Side-chain replacements in a minibinder against a SprT-like protein

The target, a SprT-like domain-containing protein from Eubacteriales: MFTFKSPANQKNIWKLCFRDRDEMNRIYYENRPIDEDTRLHGITEYITQTVYIDKDLDGFPLGKALRHELTHVYLWETGQQGRMMDEEEQCDFMSIASPIIAKCADDILLRLKEGWYKKR

The starting 63-residue minibinder: NSEKMIRVTVYFDGTPVVKDVPKSEVYKTIEEYKKEAKEKGLELISIALNPERGVTLNFEKEV

Backbone model:
Amino acid sequence: MFTFKSPANQKNIWKLCFRDRDEMNRIYYENRPIDEDTRLHGITEYITQTVYIDKDLDGFPLGKALRHELTHVYLWETGQQGRMMDEEEQCDFMSIASPIIAKCADDILLRLKEGWYKKR
Amino acid sequence: NSEKMIRVTVYFDGTPVVKDVPKSEVYKTIEEYKKEAKEKGLELISIALNPERGVTLNFEKEV
Repeated sequence: MFTFKSPANQKNIWKLCFRDRDEMNRIYYENRPIDEDTRLHGITEYITQTVYIDKDLDGFPLGKALRHELTHVYLWETGQQGRMMDEEEQCDFMSIASPIIAKCADDILLRLKEGWYKKR
Repeated sequence: NSEKMIRVTVYFDGTPVVKDVPKSEVYKTIEEYKKEAKEKGLELISIALNPERGVTLNFEKEV
């Protein structure tokens, strides 16, 4: 099981799971009929503190999806989910939050690479 | 005991729409947005789920 510290609060531990597309759809749809055309790159479940990422993503798409989901985590935990930002607020947000989110994503990517070596 | 309202935030190719709905209507609302997005050529690529506090959907063009 892979865990990471929330970018918004390092005392909050989140889980990271890689799932194929069918598994991603089962997670979202649960007992509801599945729309087989659904192609989720990521799912953030706040209640369980779990981020699911499509396991077939690699390179830039993987980094993009990871930063995207970590931004959801950041916004949830700082109380900013759904916040409408004007241009100056967007600039301030990006100035403060983007380095924090990006570092969290980059640390995760490095640990995933290290985990690959350690699995041997 | 009035039913709890859940905020559904939807990004249509980066454009946000926000709607507060009863908790029992959250998944119905999501499916309606999926249908609307499909008509616009958008795919659901990310979802952030808290059925107690709020849900965020991201739709982007496939490709």

The site centered on the target's strand from G42 to E45, which paired backbone to backbone with the binder's third strand. Target Y28 and L40 lay to one side, and a helix bearing K64, A65, H68, E69, H72 and W76 lay to the other. All structures and binding effects described here were computed, and none was measured.

The opening mutant was S46H+L49R+R53K. Binder S46 had hydrogen bonded to target H68 and E69, L49 had paired through its backbone with target T44 and Y46, and R53 had rested on target W76. The calculation strongly favored the combination, which became the running best. H46 lay against target A65, H68 and E69 and hydrogen bonded to E69, while K53 stayed on W76. R49 kept the strand pairing and added salt bridges to target E30 and E45, packing on Y28 and hydrogen bonds to the backbone of I27 and Y28, despite the like charge of target R32 nearby. That network looked important, although this mutant alone could not apportion the credit.

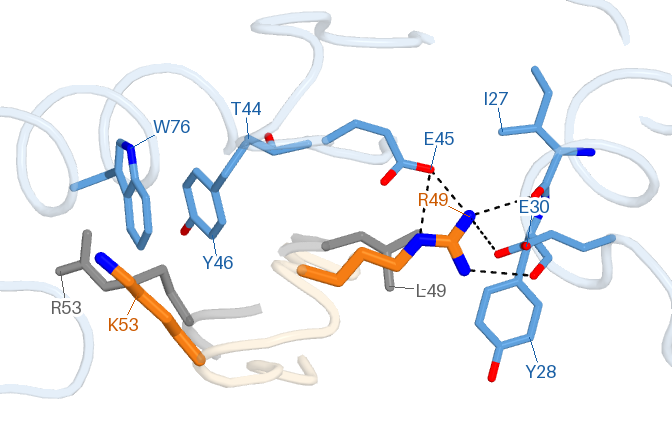
L49R and R53K near target Y28, E30, E45 and W76, with old side chains gray, new ones orange and target residues blue. Each close-up shows one of several predicted models, with close polar atoms joined by dashes; the text counts only contacts that most of the models share.

R49M put an uncharged chain in place of the arginine that bridged target E30 and E45. A large predicted loss followed. Methionine still touched target Y28 and E45 and kept the strand pairing, but the salt bridges and side-chain hydrogen bonds were gone. Length and packing were apparently not enough here.

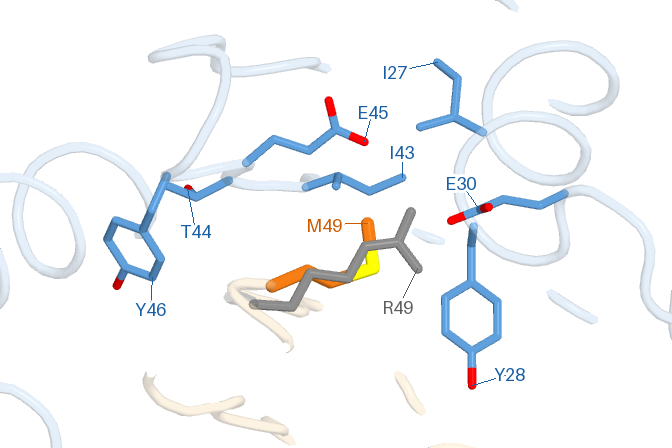
R49M with target I27, Y28, E30 and E45.

R49L exchanged the same arginine, with its links to target I27, Y28, E30 and E45, for the original leucine. This mutant was a much poorer predicted binder. Leucine retained only the backbone pairing. Because binder H46 and K53 were still present, the comparison showed that the predicted advantage of the running best depended heavily on R49.

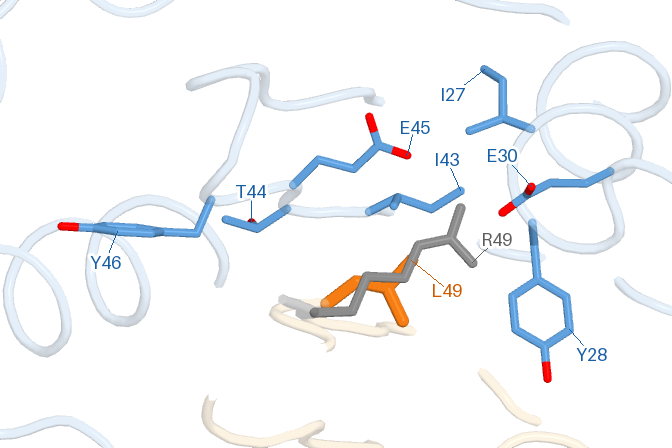
R49L beside target Y28, E30, T44 and E45.

I47F+R49Q+P51M altered the binder's I47, which sat against target Y28, L40 and I43, its salt-bridging R49, and its P51, which touched the target's own I47. The set was predicted to be severely damaging. No reliable bound arrangement emerged. Crowding by phenylalanine, the missing charge and the removal of a loop-stiffening proline were all possible causes.

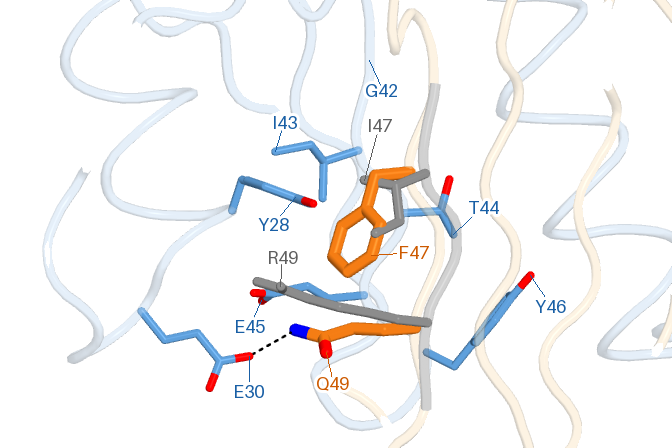
R49Q and I47F with target Y28, E30, I43 and E45.

N50L replaced a binder asparagine lying against target Y46, I47 and W76. It was heavily disfavored by the calculation. Leucine touched the same residues, so the local contacts did not explain the result, although binder K34 lost its links to target D35 and T38 elsewhere. Hydrophobic neighbors were evidently no guarantee that a hydrophobic side chain would suit.

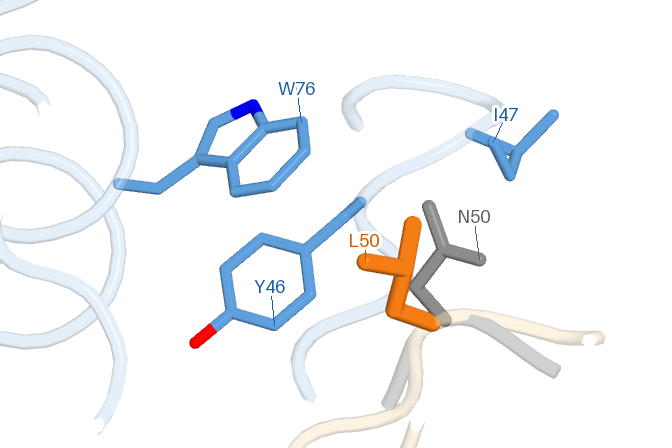
N50L among target Y46, I47 and W76.

In E31Q+A48S+R49I, the binder gave up a glutamate near the like-charged target D35, an alanine fitted against target T44, Y46 and H72, and the arginine that reached E30 and E45. The mutant was expected to be a far weaker binder. Q31 only grazed target I34, S48 hydrogen bonded to target Y46, and I49 leaned on target Y29 without any salt bridge. The missing arginine could have sufficed to explain this, leaving the other replacements unjudged.

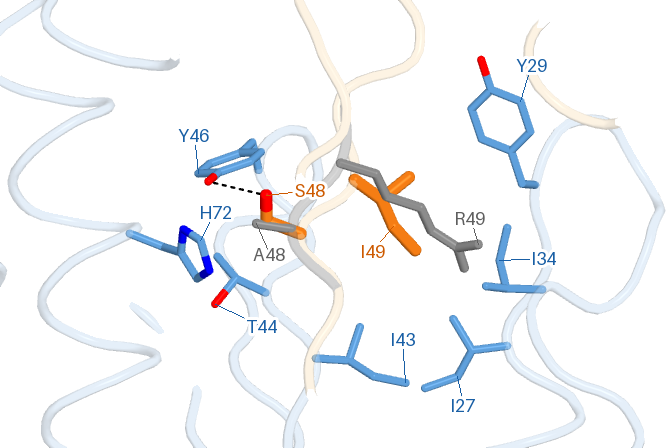
R49I and A48S with target Y29, T44, Y46 and H72.

A48I enlarged the binder's small side chain between target T44, Y46 and H72. The predicted loss was large, and the binder could not be placed with confidence. The likely reason was lack of room, since a branched side chain there could hold the paired strands apart.

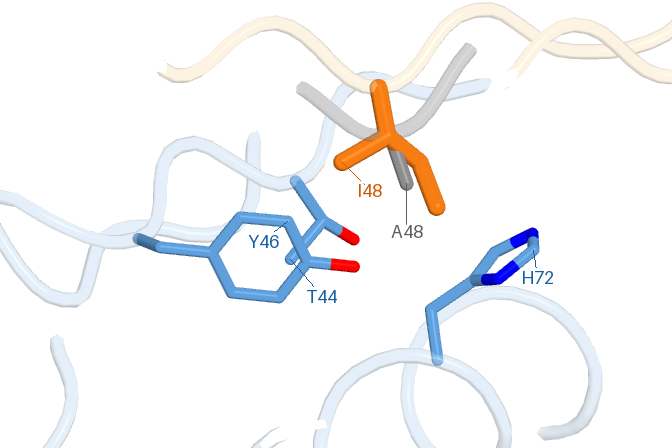
A48I against target T44, Y46 and H72.

K34F+H46S+I47G changed a binder lysine linked to target Y29, D35 and T38, the histidine on target A65, H68 and E69, and the isoleucine on target Y28, L40 and I43. The calculation strongly disfavored it and gave no dependable complex. Glycine would remove hydrophobic packing and loosen the strand, and phenylalanine could not reproduce the lysine's polar links, but these effects were not separated.

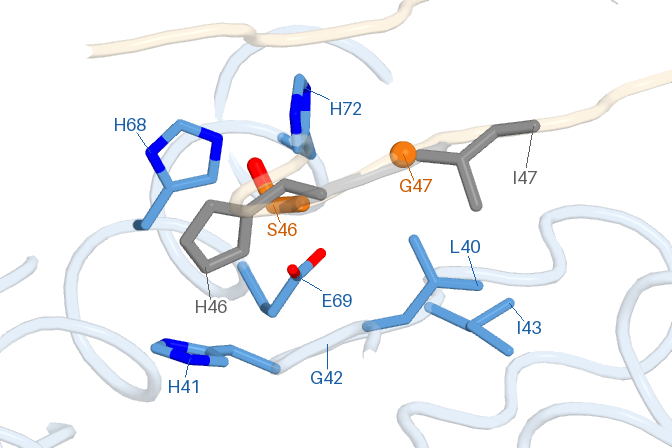
I47G and H46S, laid onto the earlier design's pose, with target L40, I43, H68 and E69.

I45E introduced a charge where binder I45 lay on target H41 and paired with the backbone of H41 and G42. This replacement was predicted to be highly damaging, leaving no well-defined binding mode. Isoleucine favors strand geometry and can shield backbone hydrogen bonds from water, and glutamate probably did both jobs less well.

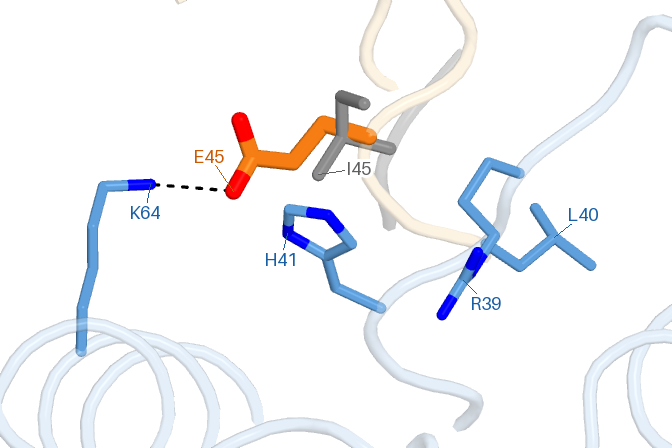
I45E near target R39, L40, H41 and K64.

I45E+H46Y+A48L changed the binder's contacts with target H41, with A65, H68 and E69, and with T44, Y46 and H72, respectively. It was a far poorer predicted binder, and its placement was uncertain. I45E had done as much alone, and leucine may have added crowding at position 48, so little could be learned about the tyrosine.

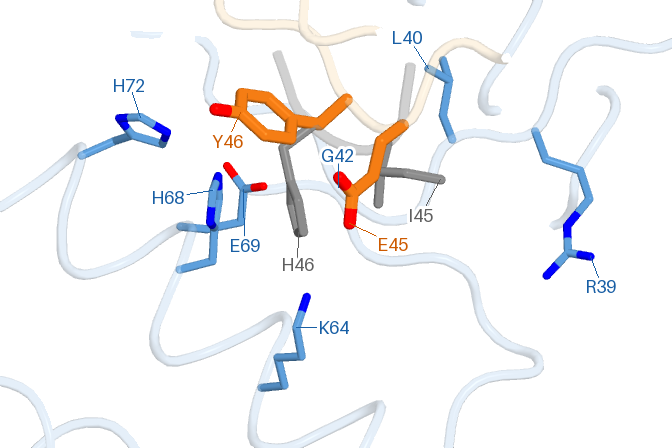
H46Y and I45E with target R39, K64, H68 and E69.

R49T substituted a short, polar, strand-favoring residue for the binder arginine spanning target E30 and E45. The result was a large predicted loss. Threonine kept the backbone pairing and touched target E45, but it presumably lacked the reach and charge to rebuild the arginine's network.

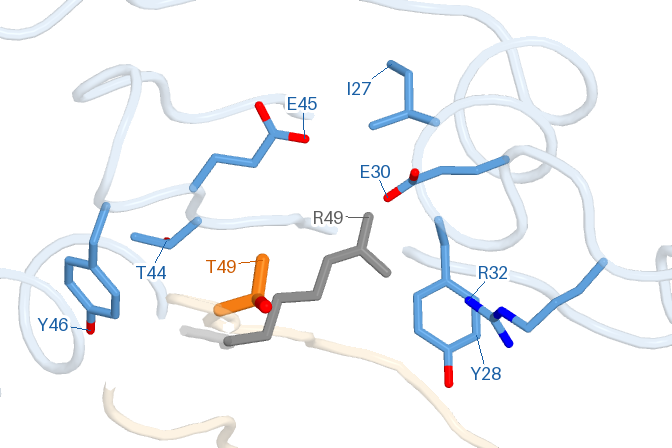
R49T with target Y28, E30, R32 and E45.

I47T+R49A+N50S shortened binder side chains that had met target Y28, L40 and I43, target E30 and E45, and target Y46, I47 and W76, respectively. Much weaker binding was expected, and no convincing complex formed in the model. Hydrophobic packing and charge pairing were probably stripped away together, with the share of each unknown.

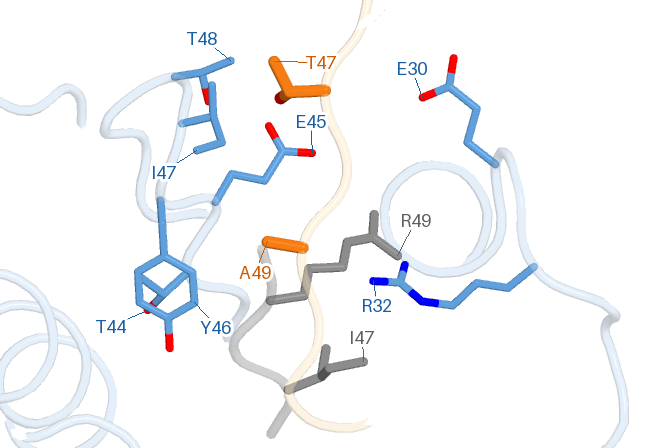
R49A and I47T near target E30, T44, E45 and Y46.

H46Y, on its own, replaced the binder histidine that covered target A65, H68 and E69 and hydrogen bonded to E69. It was predicted to be tolerated, with essentially no change, and the running best kept histidine. Tyrosine covered the same patch, reached target H41 and hydrogen bonded to K64 instead. Either ring, with its polar group, seemed able to serve this surface.

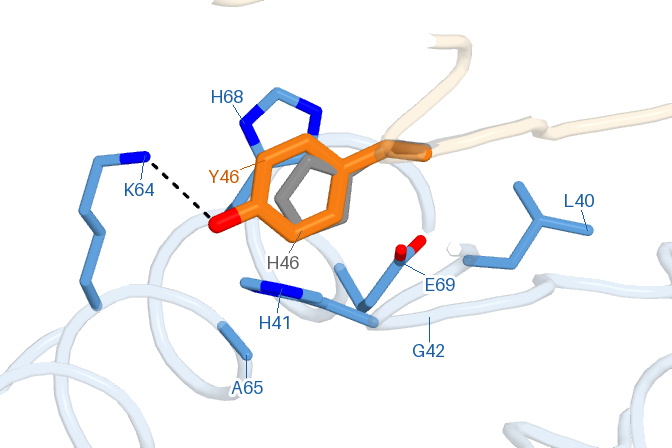
H46Y with target H41, K64, A65, H68 and E69.

K34Y+R49T+N58L removed the binder lysine linked to target Y29, D35 and T38, the arginine paired with E30 and E45, and an asparagine resting on target H68. The calculation disfavored it by a wide margin and found no trustworthy placement. R49T had already been costly alone, so the other replacements could not be assigned any particular blame.

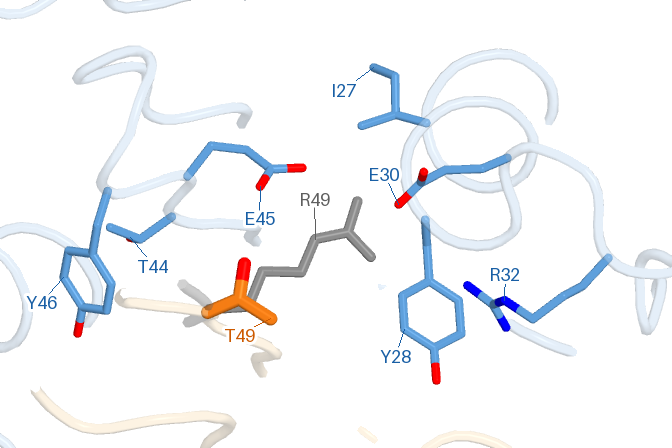
R49T, laid onto the earlier design's pose, near target Y28, E30 and E45.

H46T put a smaller polar residue in place of the binder's ring on target A65, H68 and E69. This mutant was a poorer predicted binder. Threonine touched target G42, H68 and E69 and hydrogen bonded to H68, but no longer reached A65. Since histidine and tyrosine both did, coverage of the helix may have mattered more than which residue received a hydrogen bond.

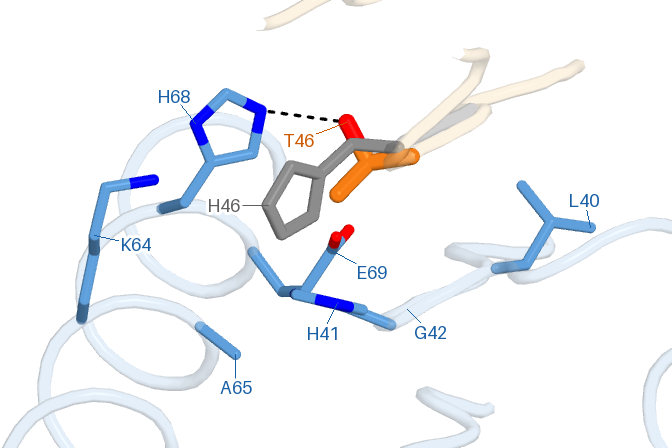
H46T beside target G42, A65, H68 and E69.

A48H placed a polar ring where the binder's alanine met target T44, Y46 and H72. It was predicted to be very damaging, and the bound position became unreliable. Histidine and isoleucine differ in chemistry but are both much bigger than alanine, which pointed to size as the constraint.

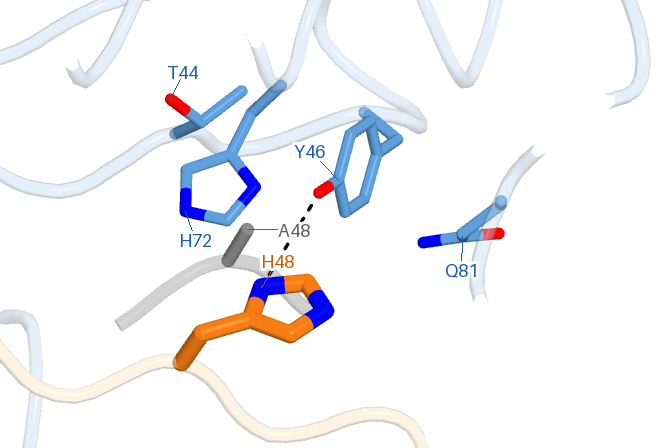
A48H with target T44, Y46, H72 and Q81.

T9I changed a threonine in the binder's first strand that had no consistent contact with the target. The calculation favored it, and it joined the running best. Isoleucine packed against target G82. Glycine leaves its backbone exposed, so a nonpolar side chain could plausibly settle there and extend the interface while preserving the binder's strand.

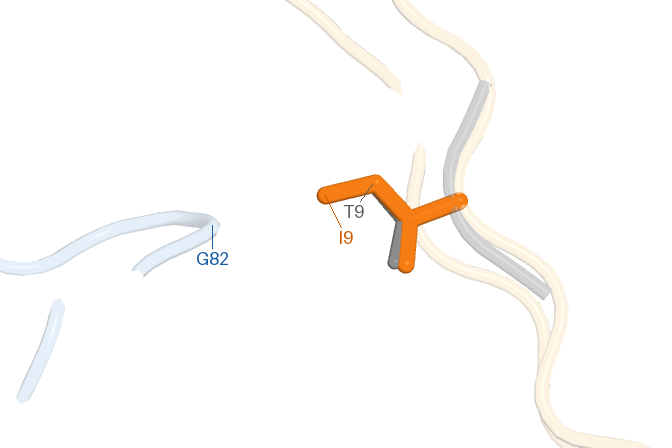
T9I next to target G82.

H46Y+A48D+R49L, made with I9 in place, altered the binder's ring on target A65, H68 and E69, its alanine against T44, Y46 and H72, and its arginine at E30 and E45. A large loss was predicted, with no credible bound structure. Tyrosine had been neutral alone, so suspicion fell on the lost arginine and on a charge forced into the cramped position 48.

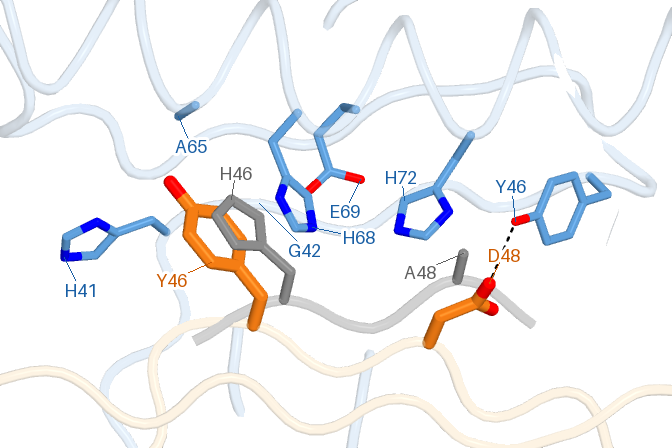
H46Y and A48D with target Y46, H68, E69 and H72.

N50D swapped an amide for a carboxylate where binder N50 touched target Y46, I47 and W76. The mutant was expected to be a stronger binder and became the running best. Aspartate stayed on target Y46 and W76, left I47 and formed no salt bridge with the target, so the contacts offered no clear explanation. Together with the leucine result, this suggested a preference for a compact polar residue, perhaps to support the adjoining binder loop.

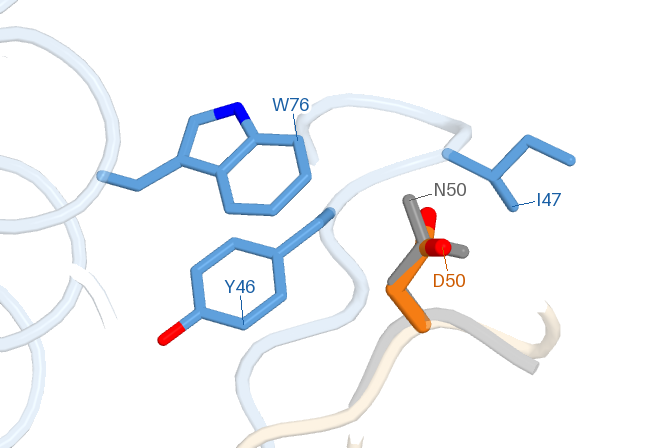
N50D with target Y46, I47 and W76.

The best design overall carried T9I+S46H+L49R+N50D+R53K. It was a far better predicted binder than the start, and its interface was modelled with confidence.

Its sequence: NSEKMIRVIVYFDGTPVVKDVPKSEVYKTIEEYKKEAKEKGLELIHIARDPEKGVTLNFEKEV

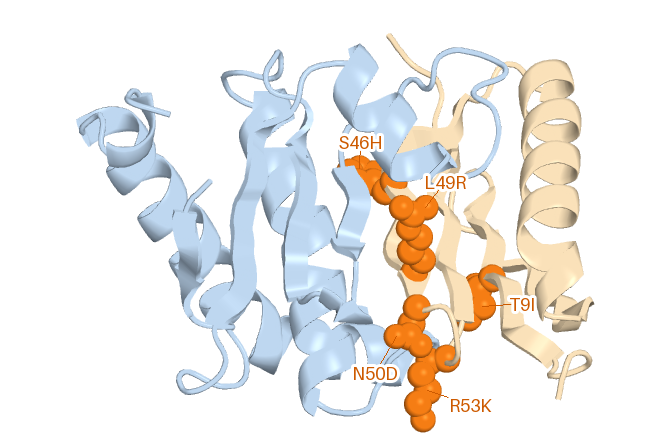
The whole final complex, with the target pale blue, the binder pale orange and side chains that differ from the start as orange spheres.

The predictions favored a binder whose residues 45 to 49 paired with the target's backbone from H41 to Y46. The clearest side-chain preference was arginine at binder position 49, reaching target E30, E45 and the backbone of I27 and Y28. Binder position 48 suited alanine, position 46 a histidine or tyrosine over target A65, H68 and E69, and position 45 isoleucine over glutamate. Binder I47 supplied hydrophobic packing on target Y28, L40 and I43, though it was never varied alone, and the worth of K53 likewise remained unresolved. Toward the edges, the calculation preferred isoleucine at binder position 9, against target G82, and aspartate at 50, beside target Y46 and W76. The changes it argued against were an uncharged residue at binder position 49, bulk at 48, glutamate at 45, leucine at 50 and, less strongly, threonine at 46.